# Design review: a minibinder for a DUF402 protein

The target is a DUF402 domain-containing protein from Actinomycetes.

Target sequence: MAVTASGVFRRTAVERADQRVSWERGDQAFFSSGACHVLAWTCRDFYPEQEIALAALYLGDFEHPLHVYARWGTWAFDASGWNPEAELLQVNSDFEGRPVREVETITSDLREFCEKHVHRQPHQYWADPTERARAYVGRYDPPWL

Starting binder: GLSKEKREKIAAIIRKLVGDDPFYAKAADKLEKGEMTDEEFEPLFLELADGDGAEIHQAAVEIKKVLDQ

Predicted complex (target, then binder):
């Protein structure tokens, strides 16, 4: 599957103002814009015997990550499925019109990450996204099979 | 409740970073006037944190710093 930049799924004003409407978006939109970090952590938890890392993408001079994804070797998992990490970086950089500044390997837990970067924790969504995220991870064949 | 000082700082952040959007401009005015309840503010803050543009999310980051003062 080809990479779609996370910013393609930017929420409308209605979706930003109403968490139920945001929750009711299709899965790719939901996990591209608003819950990419939940999906990434879920992917690592889904495959506990693999050496999956979590990565935060920083573009330009912004102080916060623009995207969060799971990494296995040279492969990345996000709402576009499993794709080469280089393609994920290029597509997001091109979409935003900003160079990749850094890809940080995340060493904090999910709560710490959310508090640091002002991201929603699982209890702050309209509904708990964990089961939805696990189902989404399971739709894609991983690259080591 | 937020103090008047914090409301003024937060409104200034919103206007600087996302004030071209009429929705956020109206929210900043309401906040500065002290007309926004806590029940209205929390969803606004989380919605900024969910922003898809770099400036929207940056506003949430800067607002968090004011809230923690």
């Amino acid at each position: 599957m080809a990479v779609t930049a996370s910013g393609v799924f930017r929420r409308t004003a209605v979706e930003r103002a109403d968490q139920r409407v945001s929750w009711e978006r299709g899965d790719q939109a939901f996990f591209s814009s608003g819950a990419c970090h939940v999906l990434a952590w879920t992917c690592r938890d889904f495959y506990p015997e693999q050496e999956i890392a979590l990565a935060a993408l920083y573009l330009g001079d912004f102080e916060h990550p623009l995207h969060v994804y799971a990494r296995w070797g040279t492969w990345a998992f996000d709402a576009s499925g499993w794709n080469p990490e280089a393609e994920l970086l290029q597509v997001n950089s091109d979409f935003e019109g900003r160079p990749v500044r850094e890809v940080e390997t995340i060493t904090s837990d999910l709560r710490e990450f959310c508090e640091k970067h002002v991201h929603r924790q699982p209890h702050q969504y309209w509904a708990d996204p964990t089961e939805r995220a696990r189902a989404y991870v399971g739709r894609y064949d991983p690259p080591w099979l | 409740g937020l103090s008047k000082e914090k409301r003024e700082k937060i409104a200034a952040i919103i206007r600087k970073l996302v004030g071209d959007d009429p929705f956020y401009a109206k929210a900043a005015d309401k906040l500065e006037k002290g007309e926004m309840t806590d029940e209205e503010f929390e969803p606004l803050f989380l919605e900024l944190a969910d922003g898809d543009g770099a400036e929207i999310h940056q506003a949430a980051v800067e607002i968090k710093k004011v809230l923690d003062q």

Every structure and outcome here is a computational prediction, with nothing measured in the lab.

## The binder's loop and fourth helix

Round 1 makes D50→E at a binder loop residue that salt-bridges target R11 and R120 and hydrogen-bonds to R11 through its own backbone. The mutation is predicted to weaken binding. Glutamate keeps those bridges and reaches target Q19, S22 and R25, but the backbone bond goes, suggesting that placement matters more than extra polar partners.

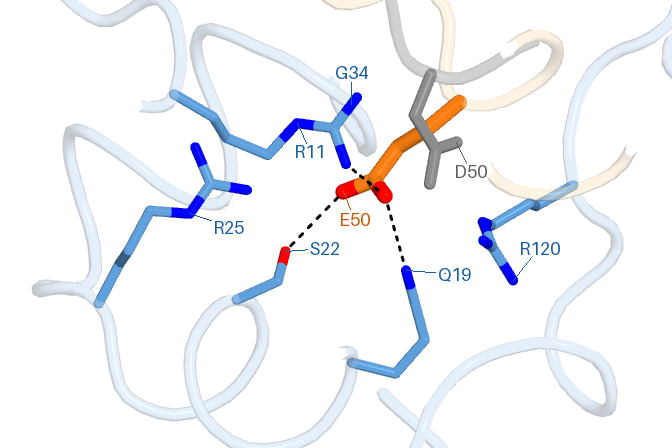
D50→E near target R11, R25 and R120, with the old side chain gray, the new one orange and target residues blue. Here and below, any dashes link polar atoms that lie close in one sampled model; only those that persist from model to model count as bonds in the text.

Round 2 combines Q58→I, A60→L and V61→A. Q58 rests on target H64, while A60 and V61 graze target V118. Predicted engagement fades sharply. No reliable bound structure emerges, so no mutation can be singled out.

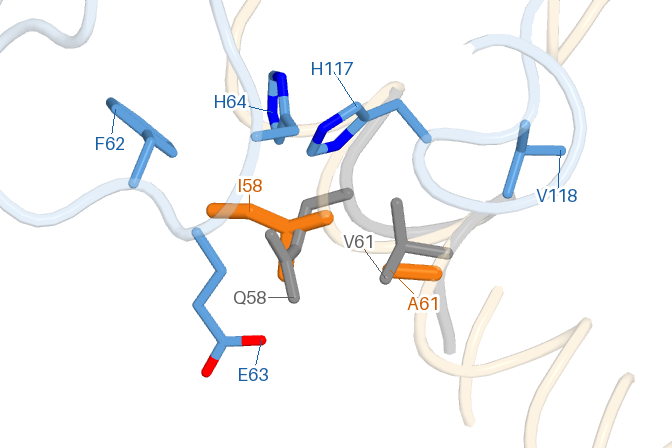
Q58→I and V61→A, laid onto the earlier pose, near target F62, H64 and V118.

Round 3 pairs D52→Y with H57→L. D52 bonds to target R10, R11 and S33; H57 lies against target H64, V118 and H119 and bonds to the H117 backbone. Predicted affinity comes out far behind the starting design's. The binder's placement becomes uncertain, perhaps because a charge and a hydrogen-bonding ring disappear together.

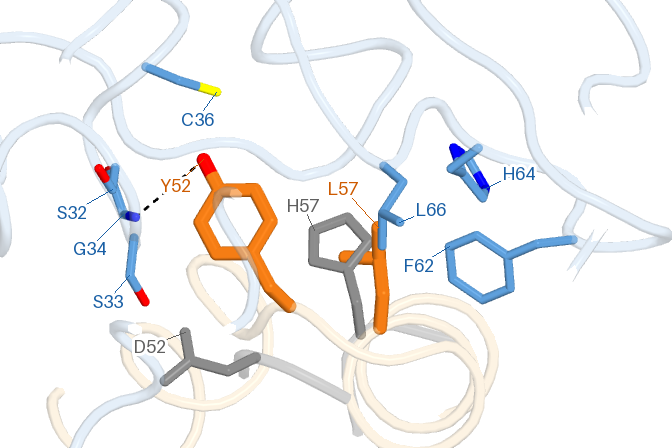
D52→Y and H57→L near target S33, F62 and H64.

Round 4 combines D50→E, at the arginine-binding aspartate, with E55→Y and A60→G. E55 salt-bridges target R98, and A60 skims V118. The mutations are predicted to weaken binding greatly. No dependable pose remains; losing a salt bridge and loosening the helix with glycine could both contribute.

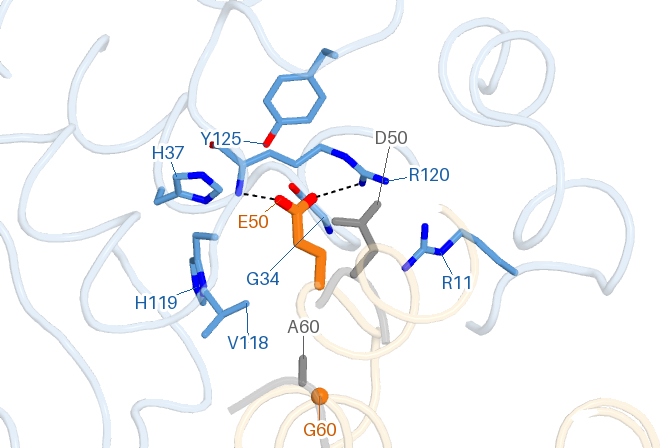
D50→E and A60→G near target R11, V118 and R120.

Round 5 makes A54→V, where alanine sits against target F62. Predicted engagement intensifies greatly, and this becomes the best design so far. Valine touches F62, L66 and R98, probably filling a largely hydrophobic space better. The pose shifts, bringing binder Y24 onto target R16 and binder L46 onto target Q124.

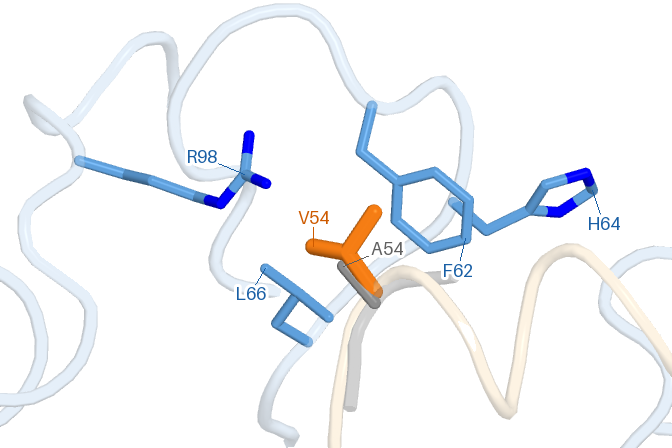
A54→V near target F62, L66 and R98.

## The arginine cluster and its surroundings

Round 6 adds P43→V, E47→D and D52→E to the V54 design. P43 has no lasting contact, E47 engages target R11, Q19, S22 and R120, and D52 now holds R10 and S33. Predicted affinity comes out behind the best design so far. V43 reaches target A17 and Q19, but D47 keeps only R11 of its old partners, E52 switches its bridge from R10 to R11, and binder Y24 leaves R16. These losses may outweigh the gains.

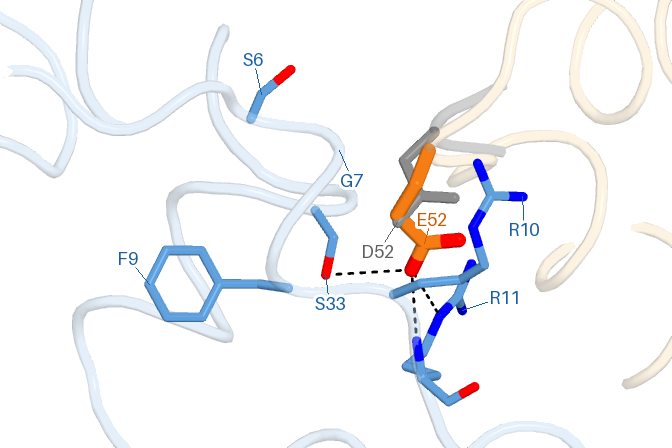
D52→E near target R10, R11 and S33.

Round 7 combines L46→F, E47→K and D52→W. L46 leans on target R120 and Q124, and both acids pair with target arginines. The mutations are predicted to weaken binding severely. The complex cannot be modelled reliably, plausibly because a positive charge and bulky rings now face the arginines.

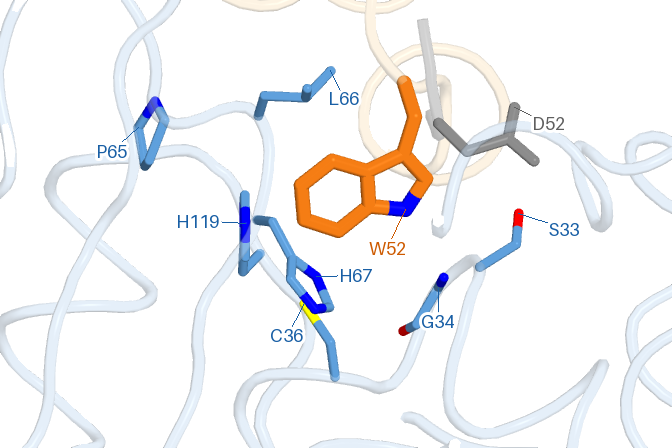
D52→W near target S33, G34 and L66.

Round 8 makes L46→E, E47→D and K64→W, replacing side chains that contact target R120, R11 and V118 respectively. Predicted engagement fades steeply. Without a trustworthy pose, contacts cannot explain the drop.

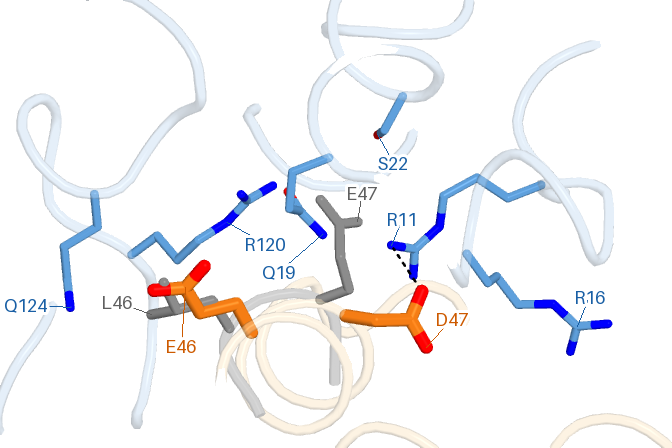
L46→E and E47→D near target R11, R120 and Q124.

Round 9 tests E47→D alone, shortening the acid that spans target R11, Q19, S22 and R120. Predicted affinity falls behind the best design so far. Aspartate still bridges R11 and now touches R16, but loses the other partners, apparently for lack of reach in this setting.

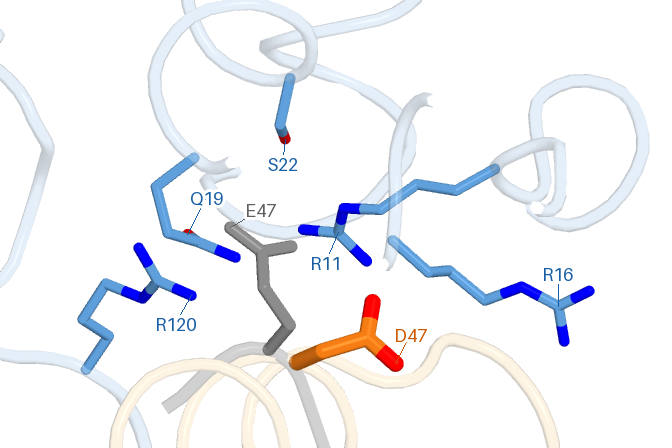
E47→D near target R11, R16, S22 and R120.

Round 10 combines F23→W, V54→I and K64→R. F23 covers target A13 and A17, V54 meets F62, L66 and R98, and K64 lies on V118. The mutations are predicted to weaken binding. R64 gains a bond to the target E115 backbone, but W23 trades A13 for R16 and I54 loses L66. Larger side chains may fit less well, though none is isolated.

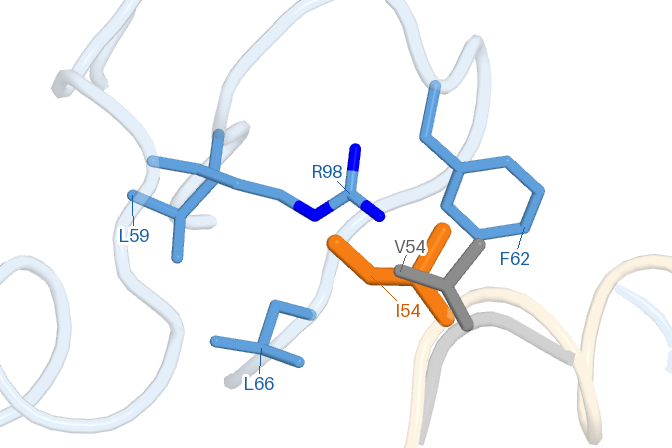
V54→I near target F62, L66 and R98.

Round 11 makes D52→T, E55→D and V61→A. D52 bridges target R10, E55 now only brushes R98, and V61 sits on H64 and V118. Predicted engagement fades markedly. No convincing complex forms, possibly because both charge pairing and hydrophobic contact shrink.

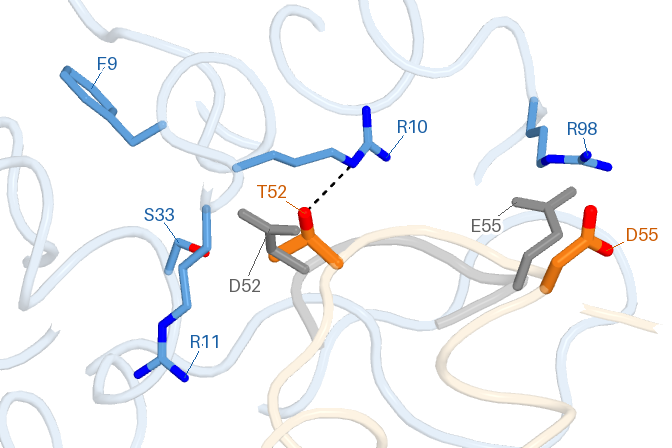
D52→T and E55→D near target R10, S33 and R98.

Round 12 pairs E47→D with D52→E, changing the acids that bridge target R11 and R120, and R10, respectively. Predicted affinity comes out far behind the best design so far. The R10 and R120 bridges from these positions vanish and binder V54 leaves target L66, which may explain the drop. Comparison with round 6 suggests that P43→V softened it there.

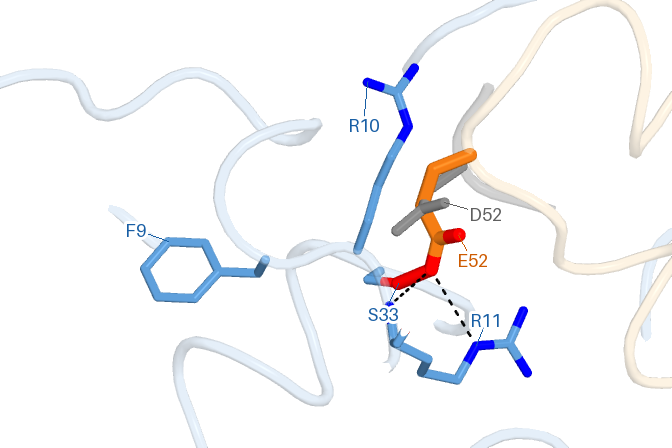
D52→E near target F9, R10, R11 and S33.

Round 13 combines D52→P, Q58→L and V61→G, at residues touching target R10, F62 and V118 respectively. The mutations are predicted to weaken binding greatly. The pose is unresolved; proline removes an acid, and glycine may destabilize the helix.

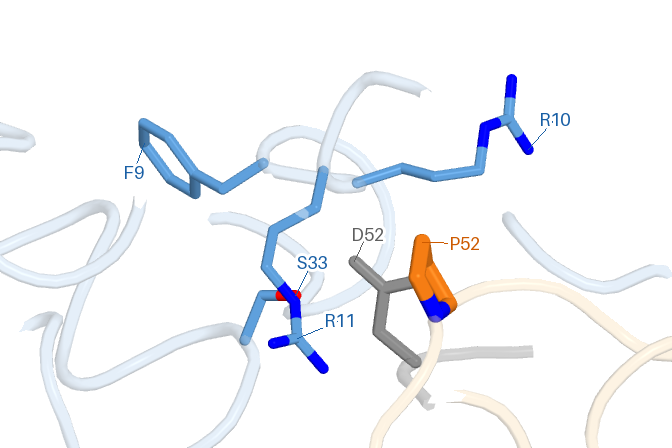
D52→P near target R10, R11 and S33.

Round 14 makes F23→Y, A49→V and D50→E. F23 contacts target A13 and A17, A49 contacts V118, and D50 bonds to R120. Predicted engagement fades sharply. V49 and E50 gain partners, but Y23 loses A13, and binder F45 and L46 leave target V118 and R120. The added bulk may push the third helix out of place.

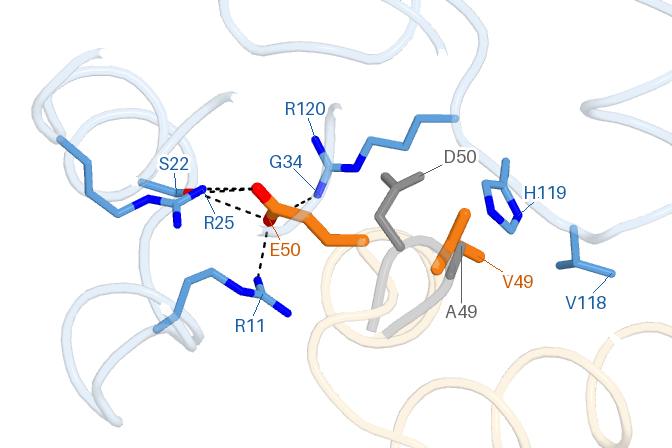
A49→V and D50→E near target R11, V118 and R120.

Round 15 tests D52→E alone, lengthening the acid that holds target R10 and S33. Predicted affinity comes out far behind the best design so far. The salt bridge moves from R10 to R11 and binder V54 loses target L66, suggesting that in this setting the longer acid disturbs neighboring packing.

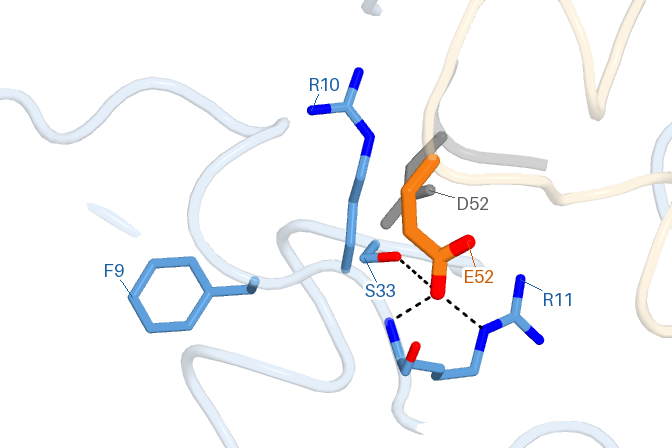
D52→E near target R10, R11 and S33.

Round 16 combines D21→M with E47→D and D52→E. D21 salt-bridges target R16, while the other acids bridge R11, R120 and R10. The mutations are predicted to strengthen binding, and all three carry forward. M21 hardly meets R16, which now pairs with D47 and E52; E52 also bridges R10 and R11. Only D21→M separates this variant from round 12, so removing that aspartate probably frees R16 for the other acids.

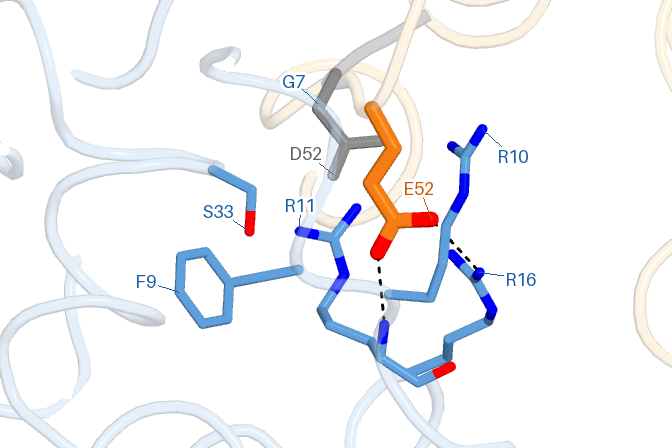
D52→E near target R10, R11 and R16.

## The interface rim

Round 17 adds G53→T at a binder loop residue that lightly touches target R10, L66 and E96. Predicted engagement remains about steady, and the round 16 design stays the best so far. Threonine's contacts are equally faint, so it likely adds little.

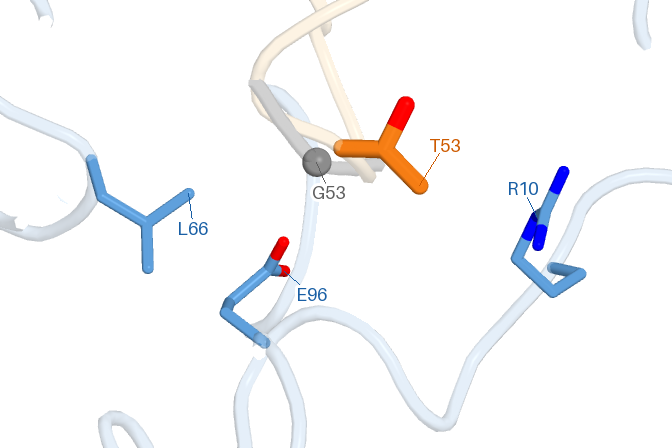
G53→T near target R10, L66 and E96.

Round 18 pairs G53→T, at that same marginal contact, with L48→M, where leucine has no consistent target partner. Predicted affinity comes out ahead of the best design so far, and both mutations stay. M48 also stays off the target, but binder L46 gains Q19 and a backbone bond to R120, while D47 loses its R16 bridge. Comparison with round 17 points to L48→M, perhaps acting through the binder's internal packing; direct contacts do not explain it.

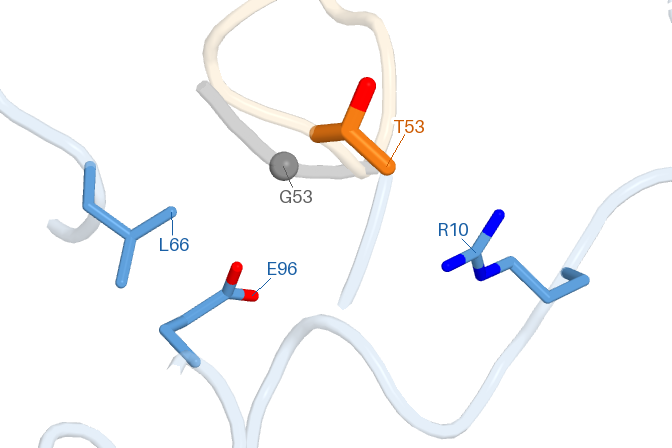
G53→T near target R10, L66 and E96.

## What the target wants

The best design overall comes from round 18 and carries D21→M, E47→D, L48→M, D52→E, G53→T and A54→V. Its modelled interface is confident, and its predicted binding far exceeds the start's.

Final binder: GLSKEKREKIAAIIRKLVGDMPFYAKAADKLEKGEMTDEEFEPLFLDMADGETVEIHQAAVEIKKVLDQ

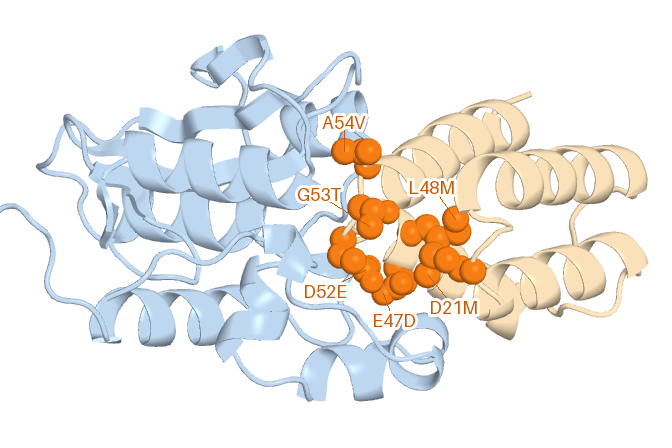
The final complex, with the target pale blue, the binder pale orange and side chains differing from the start as orange spheres.

The predictions favor acids at binder positions 47, 50 and 52, facing target R11, R16 and R120. Aspartate is preferred at 50. D47 and E52 help only alongside D21→M, so these positions are best varied together.

They also favor valine at binder 54, against target F62 and L66, the clearest single gain. Around target H64, V118 and H119, the final model uses binder F45, A49, H57, V61 and K64, with H57 also bonding to the target backbone. Binder F23 and Y24 cover the helix bearing target R16, L46 rests on R120 and Q124, and E55 pairs with R98. None of these supporting positions is tested alone.

The predictions disfavor glutamate at 50 and, with less certainty because the mutations come in groups, losing the acid at 52, lysine at 47, shrinking V61 and adding bulk at 23 or 49.